The target is a thioesterase domain-containing protein from Enterococcus, possibly a single domain of it.

Target sequence: MGTIDILCLPYAGGSAAILTDVLAGELDNKRFTLVPLELPGRGMRFGEECALSTEELFKALESTLSQYTQQDKPYYLLGHSMGGELLPHLYHMITKRGGTPPKGLIICGAEPPEHLTLAETDEASLLDEMKKGGATSEEFFESPELVELFLPIVQADYRLLNSLVSQIPEPVDGELLVINGKEDADALEHHEDWQKYTTAECRFFQVEGGHFFITENTETAAVINQYA

Starting minibinder sequence: MEPYEKFVEIVEKVLSKDDEGGEDPEDIDSFSEEDLVEIFKEIKSLDEDYGKFLLQILLEFFFTDPDPRRALYRAYRYAKRAVERERRRR

Predicted starting complex, target first:
């Protein structure tokens, strides 16, 4: 009788609250309820130490997860980029503790686990990546105060991502919806290999946009509305 | 929710003072780069905890959006929706 919950993990440097807000505008709220799985260090958890391993992450999310994984109500896990890479690991941590497995995983903008490679996490490399984002990024990053606020979050998240490179997950027993932007060549190059990570159905969707397609248009919500 | 209300107030205040730009915060064309500078100045003048929280929210939008006006607009809309949701729950 209720809605289907979609528990959401963000991209590196992002907050789950903002990701869920982005999706909410066009998502069918009579069918779905978005639930942010907020990571420590950002959003309403600003000031907490960031998680640097999947074990620390699960512990930080345990209170929220228990509200949704200890009942018969169906739910999905959704993640974008880093959040997508984390989903198979989160699935197994939930099921190992006797939680109800999710109906499926909605994987956005993430390459298959065996293709994930180490990223450079030194300050200069990360600042260069952040500056490529747009015209005003240089104005932000000329301010030491702004760099001190945001860079540690991004750095911690990339270190968490790097910890996954040697940690290939076992397949899950739930459907996969794999959504990628048409212009995100890296995520698309081997995207069909996601099939290896489920014993159930794996479906592929391409939407307009690049790596951050989820913030650029409403097609991700449309895919969820139609196929989830 | 008090920090989101403060951010909304700052944005609307800055837009109302800018006689040359649009004043409708629901219209992306009302936002300018000069508004951005003024909004950052207002946030920096706030209490340490509120200022840092608001800055990290704003920075996320700029991290994921190359258009500074659109990033600011999206941050405003996000905060506005958060305030409205909290008021409806009461």
């Amino acid at each position: 009788m209720g809605t289907i919950d979609i528990l959401c993990l963000p991209y590196a440097g992002g907050s789950a609250a903002i990701l869920t807000d982005v999706l909410a505008g066009e998502l069918d709220n009579k069918r779905f309820t978005l639930v942010p799985l907020e990571l420590p260090g950002r959003g309403m958890r600003f000031g907490e130490e960031c998680a640097l391993s999947t074990e620390e992450l699960f512990k930080a999310l345990e209170s929220t997860l228990s509200q949704y994984t200890q009942q018969d109500k169906p739910y999905y896990l959704l993640g974008h980029s880093m959040g997508g890479e984390l989903l198979p690991h989160l699935y197994h941590m939930i099921t190992k503790r006797g939680g109800t497995p999710p109906k499926g995983l909605i994987i956005c903008g993430a390459e298959p686990p065996e293709h994930l490679t180490l990223a450079e996490t030194d300050e200069a490399s990360l600042l260069d990546e952040m500056k490529k984002g747009g015209a005003t990024s240089e104005e932000f990053f000329e301010s030491p105060e702004l760099v001190e606020l945001f860079l540690p979050i991004v750095q911690a998240d990339y270190r968490l991502l790097n910890s996954l490179v040697s940690q290939i997950p076992e397949p899950v027993d739930g459907e996969l919806l794999v959504i990628n932007g048409k212009e995100d060549a890296d995520a698309l190059e081997h995207h069909e290999d996601w099939q290896k990570y489920t014993t159930a159905e794996c479906r592929f969707f391409q939407v307009e946009g690049g790596h951050f397609f989820i913030t650029e248009n409403t097609e991700t919500a449309a895919v969820i509305n139609q196929y989830a | 929710m008090e920090p989101y209300e403060k951010f909304v107030e700052i944005v609307e205040k800055v837009l109302s003072k800018d006689d040359e730009g649009g004043e409708d915060p629901e219209d992306i064309d009302s936002f300018s780069e000069e508004d951005l500078v003024e909004i950052f100045k207002e946030i920096k003048s706030l209490d340490e905890d509120y200022g840092k929280f608001l800055l990290q929210i704003l920075l996320e939008f700029f991290f994921t959006d190359p258009d500074p006006r659109r990033a600011l607009y999206r941050a405003y809309r996000y905060a506005k929706r958060a305030v409205e949701r909290e008021r409806r729950r009461r």

All structures and effects on binding described here are computed predictions, not laboratory measurements.

Problem: How would the binder mutations Glu60→Ser and Phe62→Met change the starting design's interaction with the target?

Solution: They are predicted to strengthen it, and this variant becomes the current lead. Both sit in helix 3. Ser60 gives up the glutamate's hydrogen bonds to target Tyr11 and Ser15. Where Phe62 only grazed target Thr136, Met62 lies against Glu139, Phe140 and Leu146 and forms a backbone hydrogen bond with Ser137. Flexible methionine may fit this largely hydrophobic patch better, though neither mutation is tested alone.

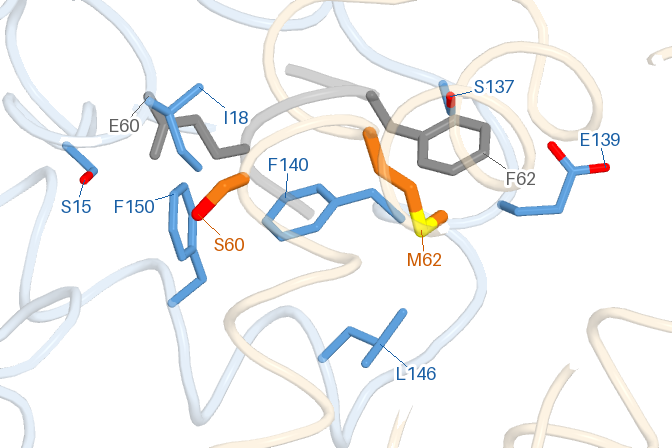
Glu60→Ser and Phe62→Met near target Ser15, Ser137 and Phe140, with old side chains gray, new ones orange and target residues blue. Throughout, dashed lines are the polar contacts of just the one model drawn; only those that persist from model to model count as bonds in the text.

Problem: Suppose the current lead carried Asp49→Asn and Met62→Lys. Would it become a poorer binder?

Solution: Yes, a far poorer one in the prediction, with no reliable placement on the target. Asp49 only brushed target Phe46. The likelier cause is Lys62, which would bring a charge against target Phe140 and Leu146.

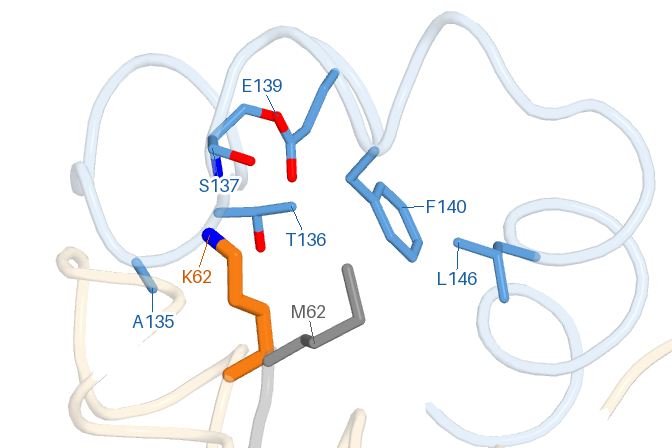
Met62→Lys beside target Ser137, Phe140 and Leu146.

Problem: Would Glu33→Asp, Asp49→Glu, Phe53→Tyr and Arg81→Ile leave the design binding any differently from the current lead?

Solution: Yes, much more weakly, the model predicts, and the binding position becomes uncertain. The acid swaps are conservative, but Tyr53 adds a hydroxyl to a ring that rested on target Gly43, Met44 and Phe46. Ile81, in helix 4, cannot keep arginine's salt bridge to target Asp21. Either could matter.

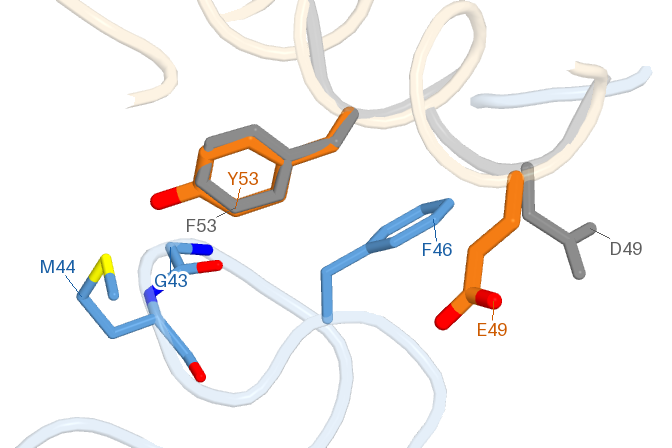
Phe53→Tyr and Asp49→Glu, overlaid on the earlier design's pose, with target Gly43, Met44 and Phe46.

Problem: Which bin fits Phe53→Gln with Pro66→Gln: stronger binder, weaker binder, or no change?

Solution: A much weaker predicted binder, without a dependable docked structure. Polar Gln53 probably suits target Met44 and Phe46 less than a hydrophobic ring does. Replacing Pro66, which touched target Ala135, may also loosen the loop after helix 3.

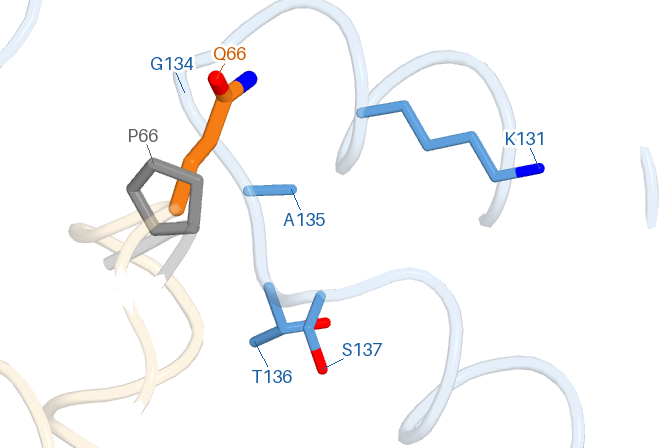
Pro66→Gln near target Gly134, Ala135 and Thr136.

Problem: How would Val37→Leu, Phe63→Met and Pro68→Gly change the interaction?

Solution: They likely wouldn't change the predicted binding, so the current lead stays. Position 37 has no lasting target contact either way. Met63 keeps the ring's contacts with target Met130 and Phe150, trading Tyr11, Ala12, Gly13 and Val154 for packing against Thr136 and Phe140. Gly68 touches target Glu139 more lightly than proline did. Gains and losses may cancel.

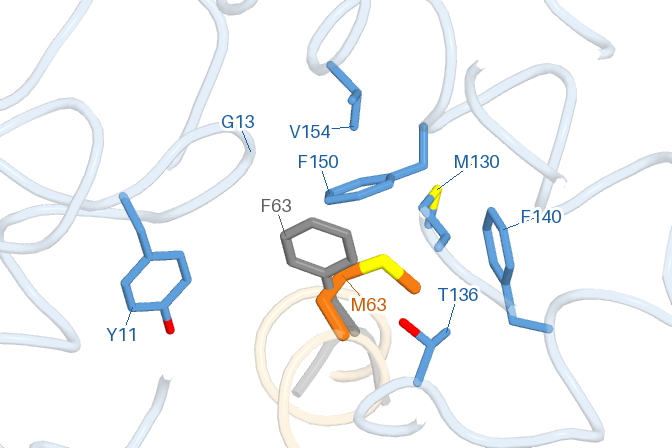
Phe63→Met among target Tyr11, Met130, Phe140 and Phe150.

Problem: Suppose Phe61→Trp and Met62→Val were present. Would this be a poorer binder?

Solution: Yes, a far poorer one by prediction, and the model cannot place it with confidence. Tryptophan may crowd target Ile18, where Phe61 rested. Short, branched valine may fail to reach target Phe140 and Leu146 as methionine did.

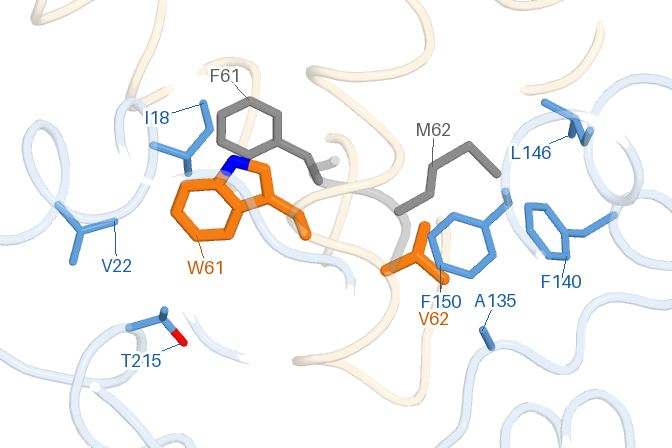
Met62→Val and Phe61→Trp with target Ile18, Phe140 and Leu146.

Problem: Would Glu33→Gln, Leu55→Val, Phe61→Met and Arg74→Gln make the design bind any differently?

Solution: Yes, it is expected to bind much more weakly, in no well-defined position. Gln33 removes an acid near target Glu139, and Arg74 hardly reached target Thr215. Suspicion falls more on helix 3, where Val55 shortens the side chain meeting target Leu146 and Leu149, and Met61 removes the ring against target Ile18.

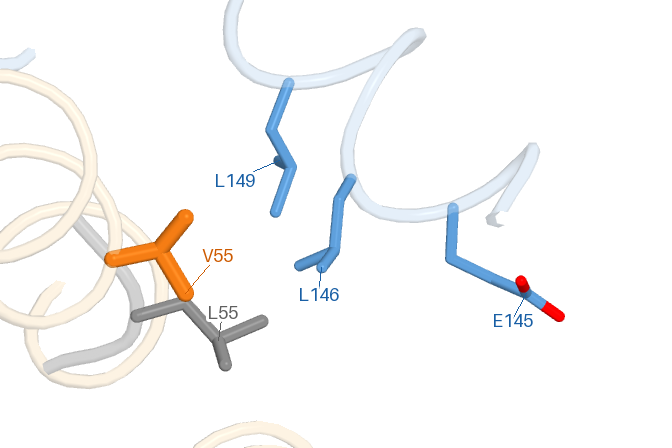
Leu55→Val beside target Glu145, Leu146 and Leu149.

Problem: Where do Phe40→Val and Phe53→Leu belong together: stronger binder, weaker binder, or no change?

Solution: Weaker binder, as modelled. Val40, in helix 2, loses the ring's contact with target Leu146. Leu53 keeps target Phe46 but lets go of Gly43 and Met44. The smaller side chains apparently cover too little hydrophobic surface.

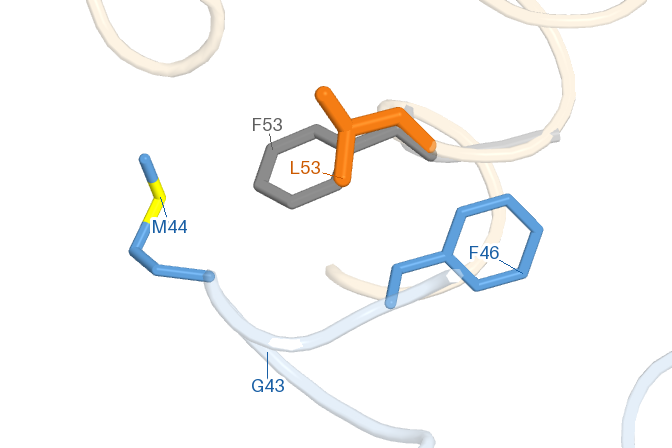
Phe53→Leu with target Gly43, Met44 and Phe46.

Problem: How would Leu59→Ile, Pro66→Asp and Arg74→Asp affect the interaction?

Solution: They would weaken it greatly, according to the model, leaving no trustworthy complex. Leu59 nestled among target Phe140, Leu146, Leu149 and Phe150, where isoleucine's branch near the backbone may fit badly. The loop also loses its proline, and added acids may be unwelcome on a target face with several of its own.

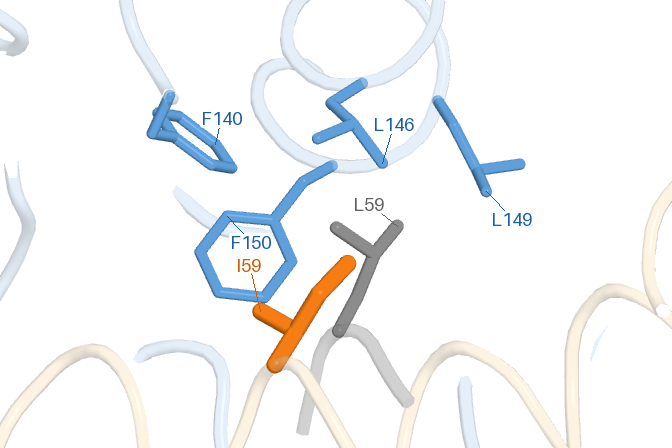
Leu59→Ile among target Phe140, Leu146, Leu149 and Phe150.

Problem: Suppose the current lead had Phe53→Asn and Arg81→Gln. Would it be a poorer binder?

Solution: Yes, the prediction is far poorer, with the docking unresolved. Small, polar Asn53 is unlikely to cover target Met44 and Phe46, and neutral Gln81 cannot form a salt bridge with target Asp21. Every replacement of Phe53 so far accompanies a loss, though always alongside other mutations.

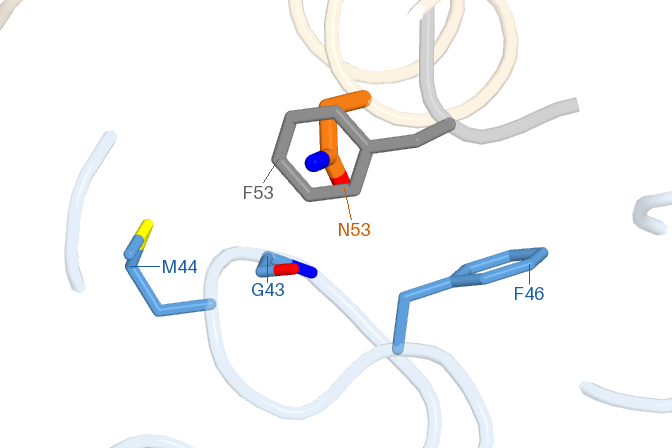
Phe53→Asn near target Gly43, Met44 and Phe46.

Problem: Would Phe40→Tyr, Leu55→Phe and Asp65→Glu leave binding any different?

Solution: Yes, predicted binding is much weaker, and no convincing arrangement emerges. Tyr40 and Phe55 both add bulk where the binder met target Leu146. Asp65 hydrogen-bonded to target Ala135 and Ser137 through the backbone, and a longer acid might disturb that loop geometry.

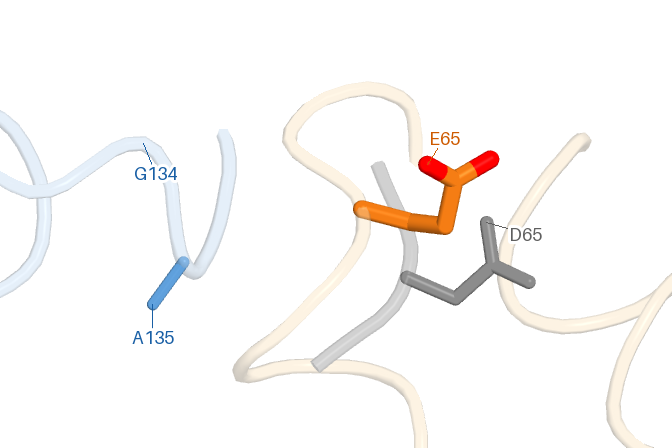
Asp65→Glu beside target Gly134 and Ala135.

Problem: Which bin takes Val37→Leu, Leu59→Ala, Phe63→Met and Arg74→Lys: stronger binder, weaker binder, or no change?

Solution: Stronger binder, the model predicts, and this becomes the current lead. Ala59 keeps target Phe140 and Phe150 while releasing Leu146 and Leu149. Met63 meets the same rings, reaching Phe140 as Phe63 did not. Leu37 stays clear of the target, and Lys74, like arginine, just skims target Thr215. Leu37 and Met63 brought no gain alongside Gly68 in round 5, so a smaller residue 59 may help the helix settle, though it is not isolated.

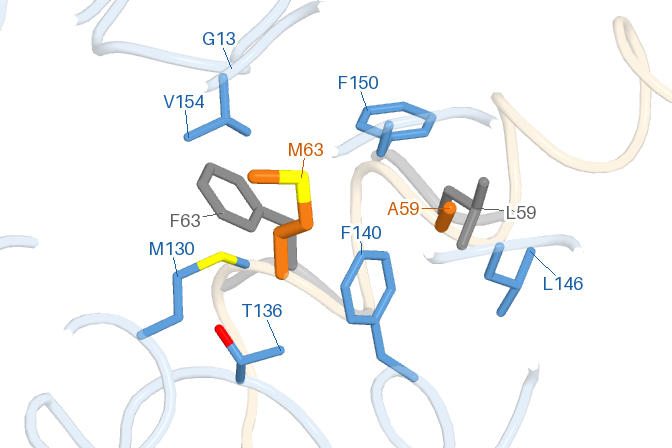
Phe63→Met and Leu59→Ala near target Gly13, Phe140 and Phe150.

Problem: How would Ser30→Lys, Pro68→Gly and Ala82→Gln change the interaction?

Solution: They are predicted to strengthen it, and all pass into the current lead. Where Pro68 rested against target Glu139, Gly68 makes a backbone hydrogen bond to it, plausibly using the amide hydrogen that proline lacks. That bond is absent in round 5, so it seems to depend on context. Lys30 makes no persistent target contact, while Gln82 newly grazes target Asp21. The credit cannot be divided.

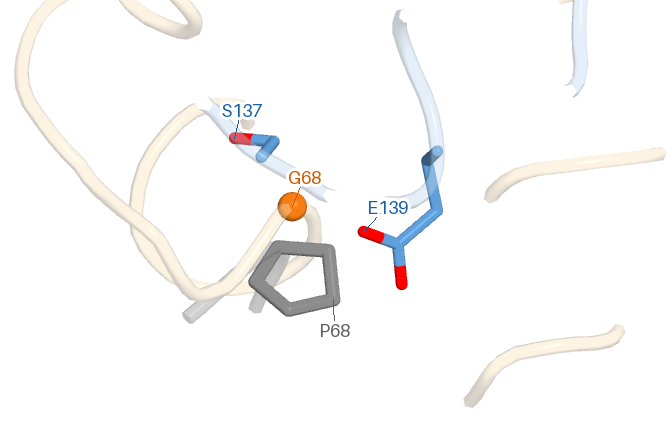
Pro68→Gly beside target Ser137 and Glu139.

Problem: Suppose Lys13→Glu, Lys44→Tyr and Phe61→Tyr were present. Would the binder be poorer?

Solution: Yes, a poorer one in the model. Position 13 stays off the interface. Tyr44, in helix 2, still touches target Glu145 but loses lysine's salt bridge. Tyr61 meets target Ile18 as phenylalanine did, with no new hydrogen bond to the target for its hydroxyl.

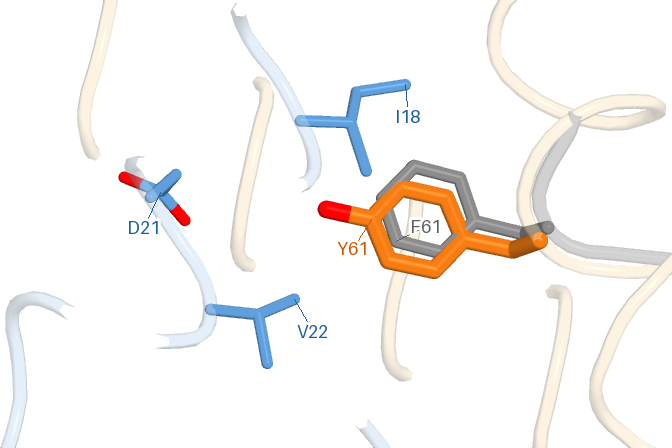
Phe61→Tyr near target Ile18, Asp21 and Val22.

Problem: Would Ser32→Thr, Lys44→Tyr and Phe61→Tyr make the design bind differently from the current lead?

Solution: Yes, more weakly by prediction. Position 32 holds no contact with the target. Tyr44 now hydrogen-bonds to target Ser143, but the Glu145 salt bridge is again gone, and binder Met63 again loses its packing against target Thr136. The repeated loss points to one or both tyrosines.

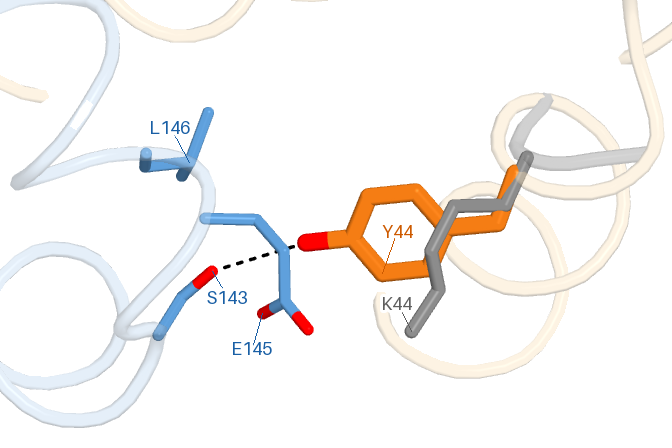
Lys44→Tyr with target Ser143, Glu145 and Leu146.

Problem: How do Glu33→Asp, Lys52→Pro, Ala59→Met and Thr64→Arg sort: stronger binder, weaker binder, or no change?

Solution: A much weaker predicted binder. Asp33 remains near target Glu139. Pro52 loses target Leu149 and may distort helix 3. Met59 gains target Leu146, but binder Met63 slips off Thr136 and Phe140, suggesting crowding. Arg64 keeps threonine's contacts with target Tyr11 and Phe212, while placing a large charged group beside those rings.

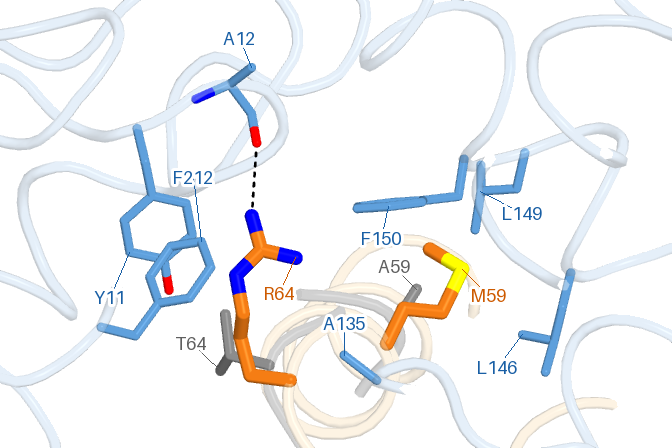
Thr64→Arg and Ala59→Met with target Tyr11, Leu146, Phe150 and Phe212.

The best design is the one from round 13, which also carries the mutations of rounds 1 and 12. It is predicted to bind far better than the start, with a confidently modelled interface.

Final sequence: MEPYEKFVEIVEKVLSKDDEGGEDPEDIDKFSEEDLLEIFKEIKSLDEDYGKFLLQILASFMMTDPDGRRALYKAYRYAKRQVERERRRR

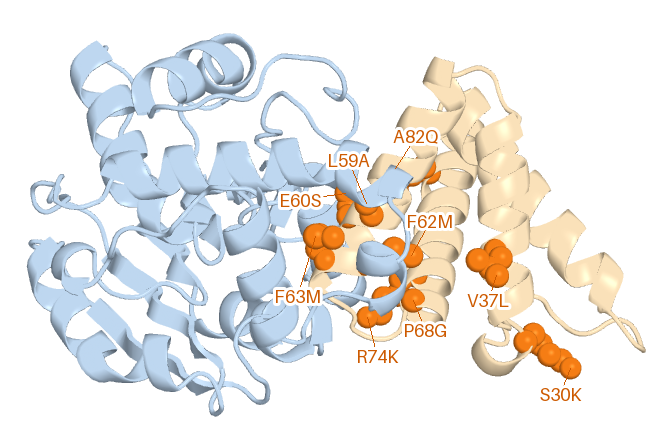
The final complex, with the target pale blue, the binder pale orange and side chains that differ from the start as orange spheres.

The predictions favor a binder that covers the target's Phe140, Leu146 and Phe150 with well-fitted hydrophobic side chains: flexible methionines at 62 and 63, a small alanine at 59, Leu55 and Phe40. On either side, they favor binder Phe53 against target Met44, Phe61 against Ile18, and Thr64 against Tyr11 and Phe212.

Backbone hydrogen bonds from binder residues 62, 63, 65 and 68 hold the target's stretch from Ala135 to Glu139, with proline at 66 and glycine at 68. Positive side chains answer the target's acids: Lys44 pairs with Glu145, and Arg81 and Arg85 with Asp21.

Since mutations always come in groups, the cautions are inferences. The predictions argue against charged or polar groups on the hydrophobic patches, branched or bulky replacements at 59, valine at 62, proline inside helix 3, and giving up the phenylalanines at 40, 53 and 61 or the salt bridges.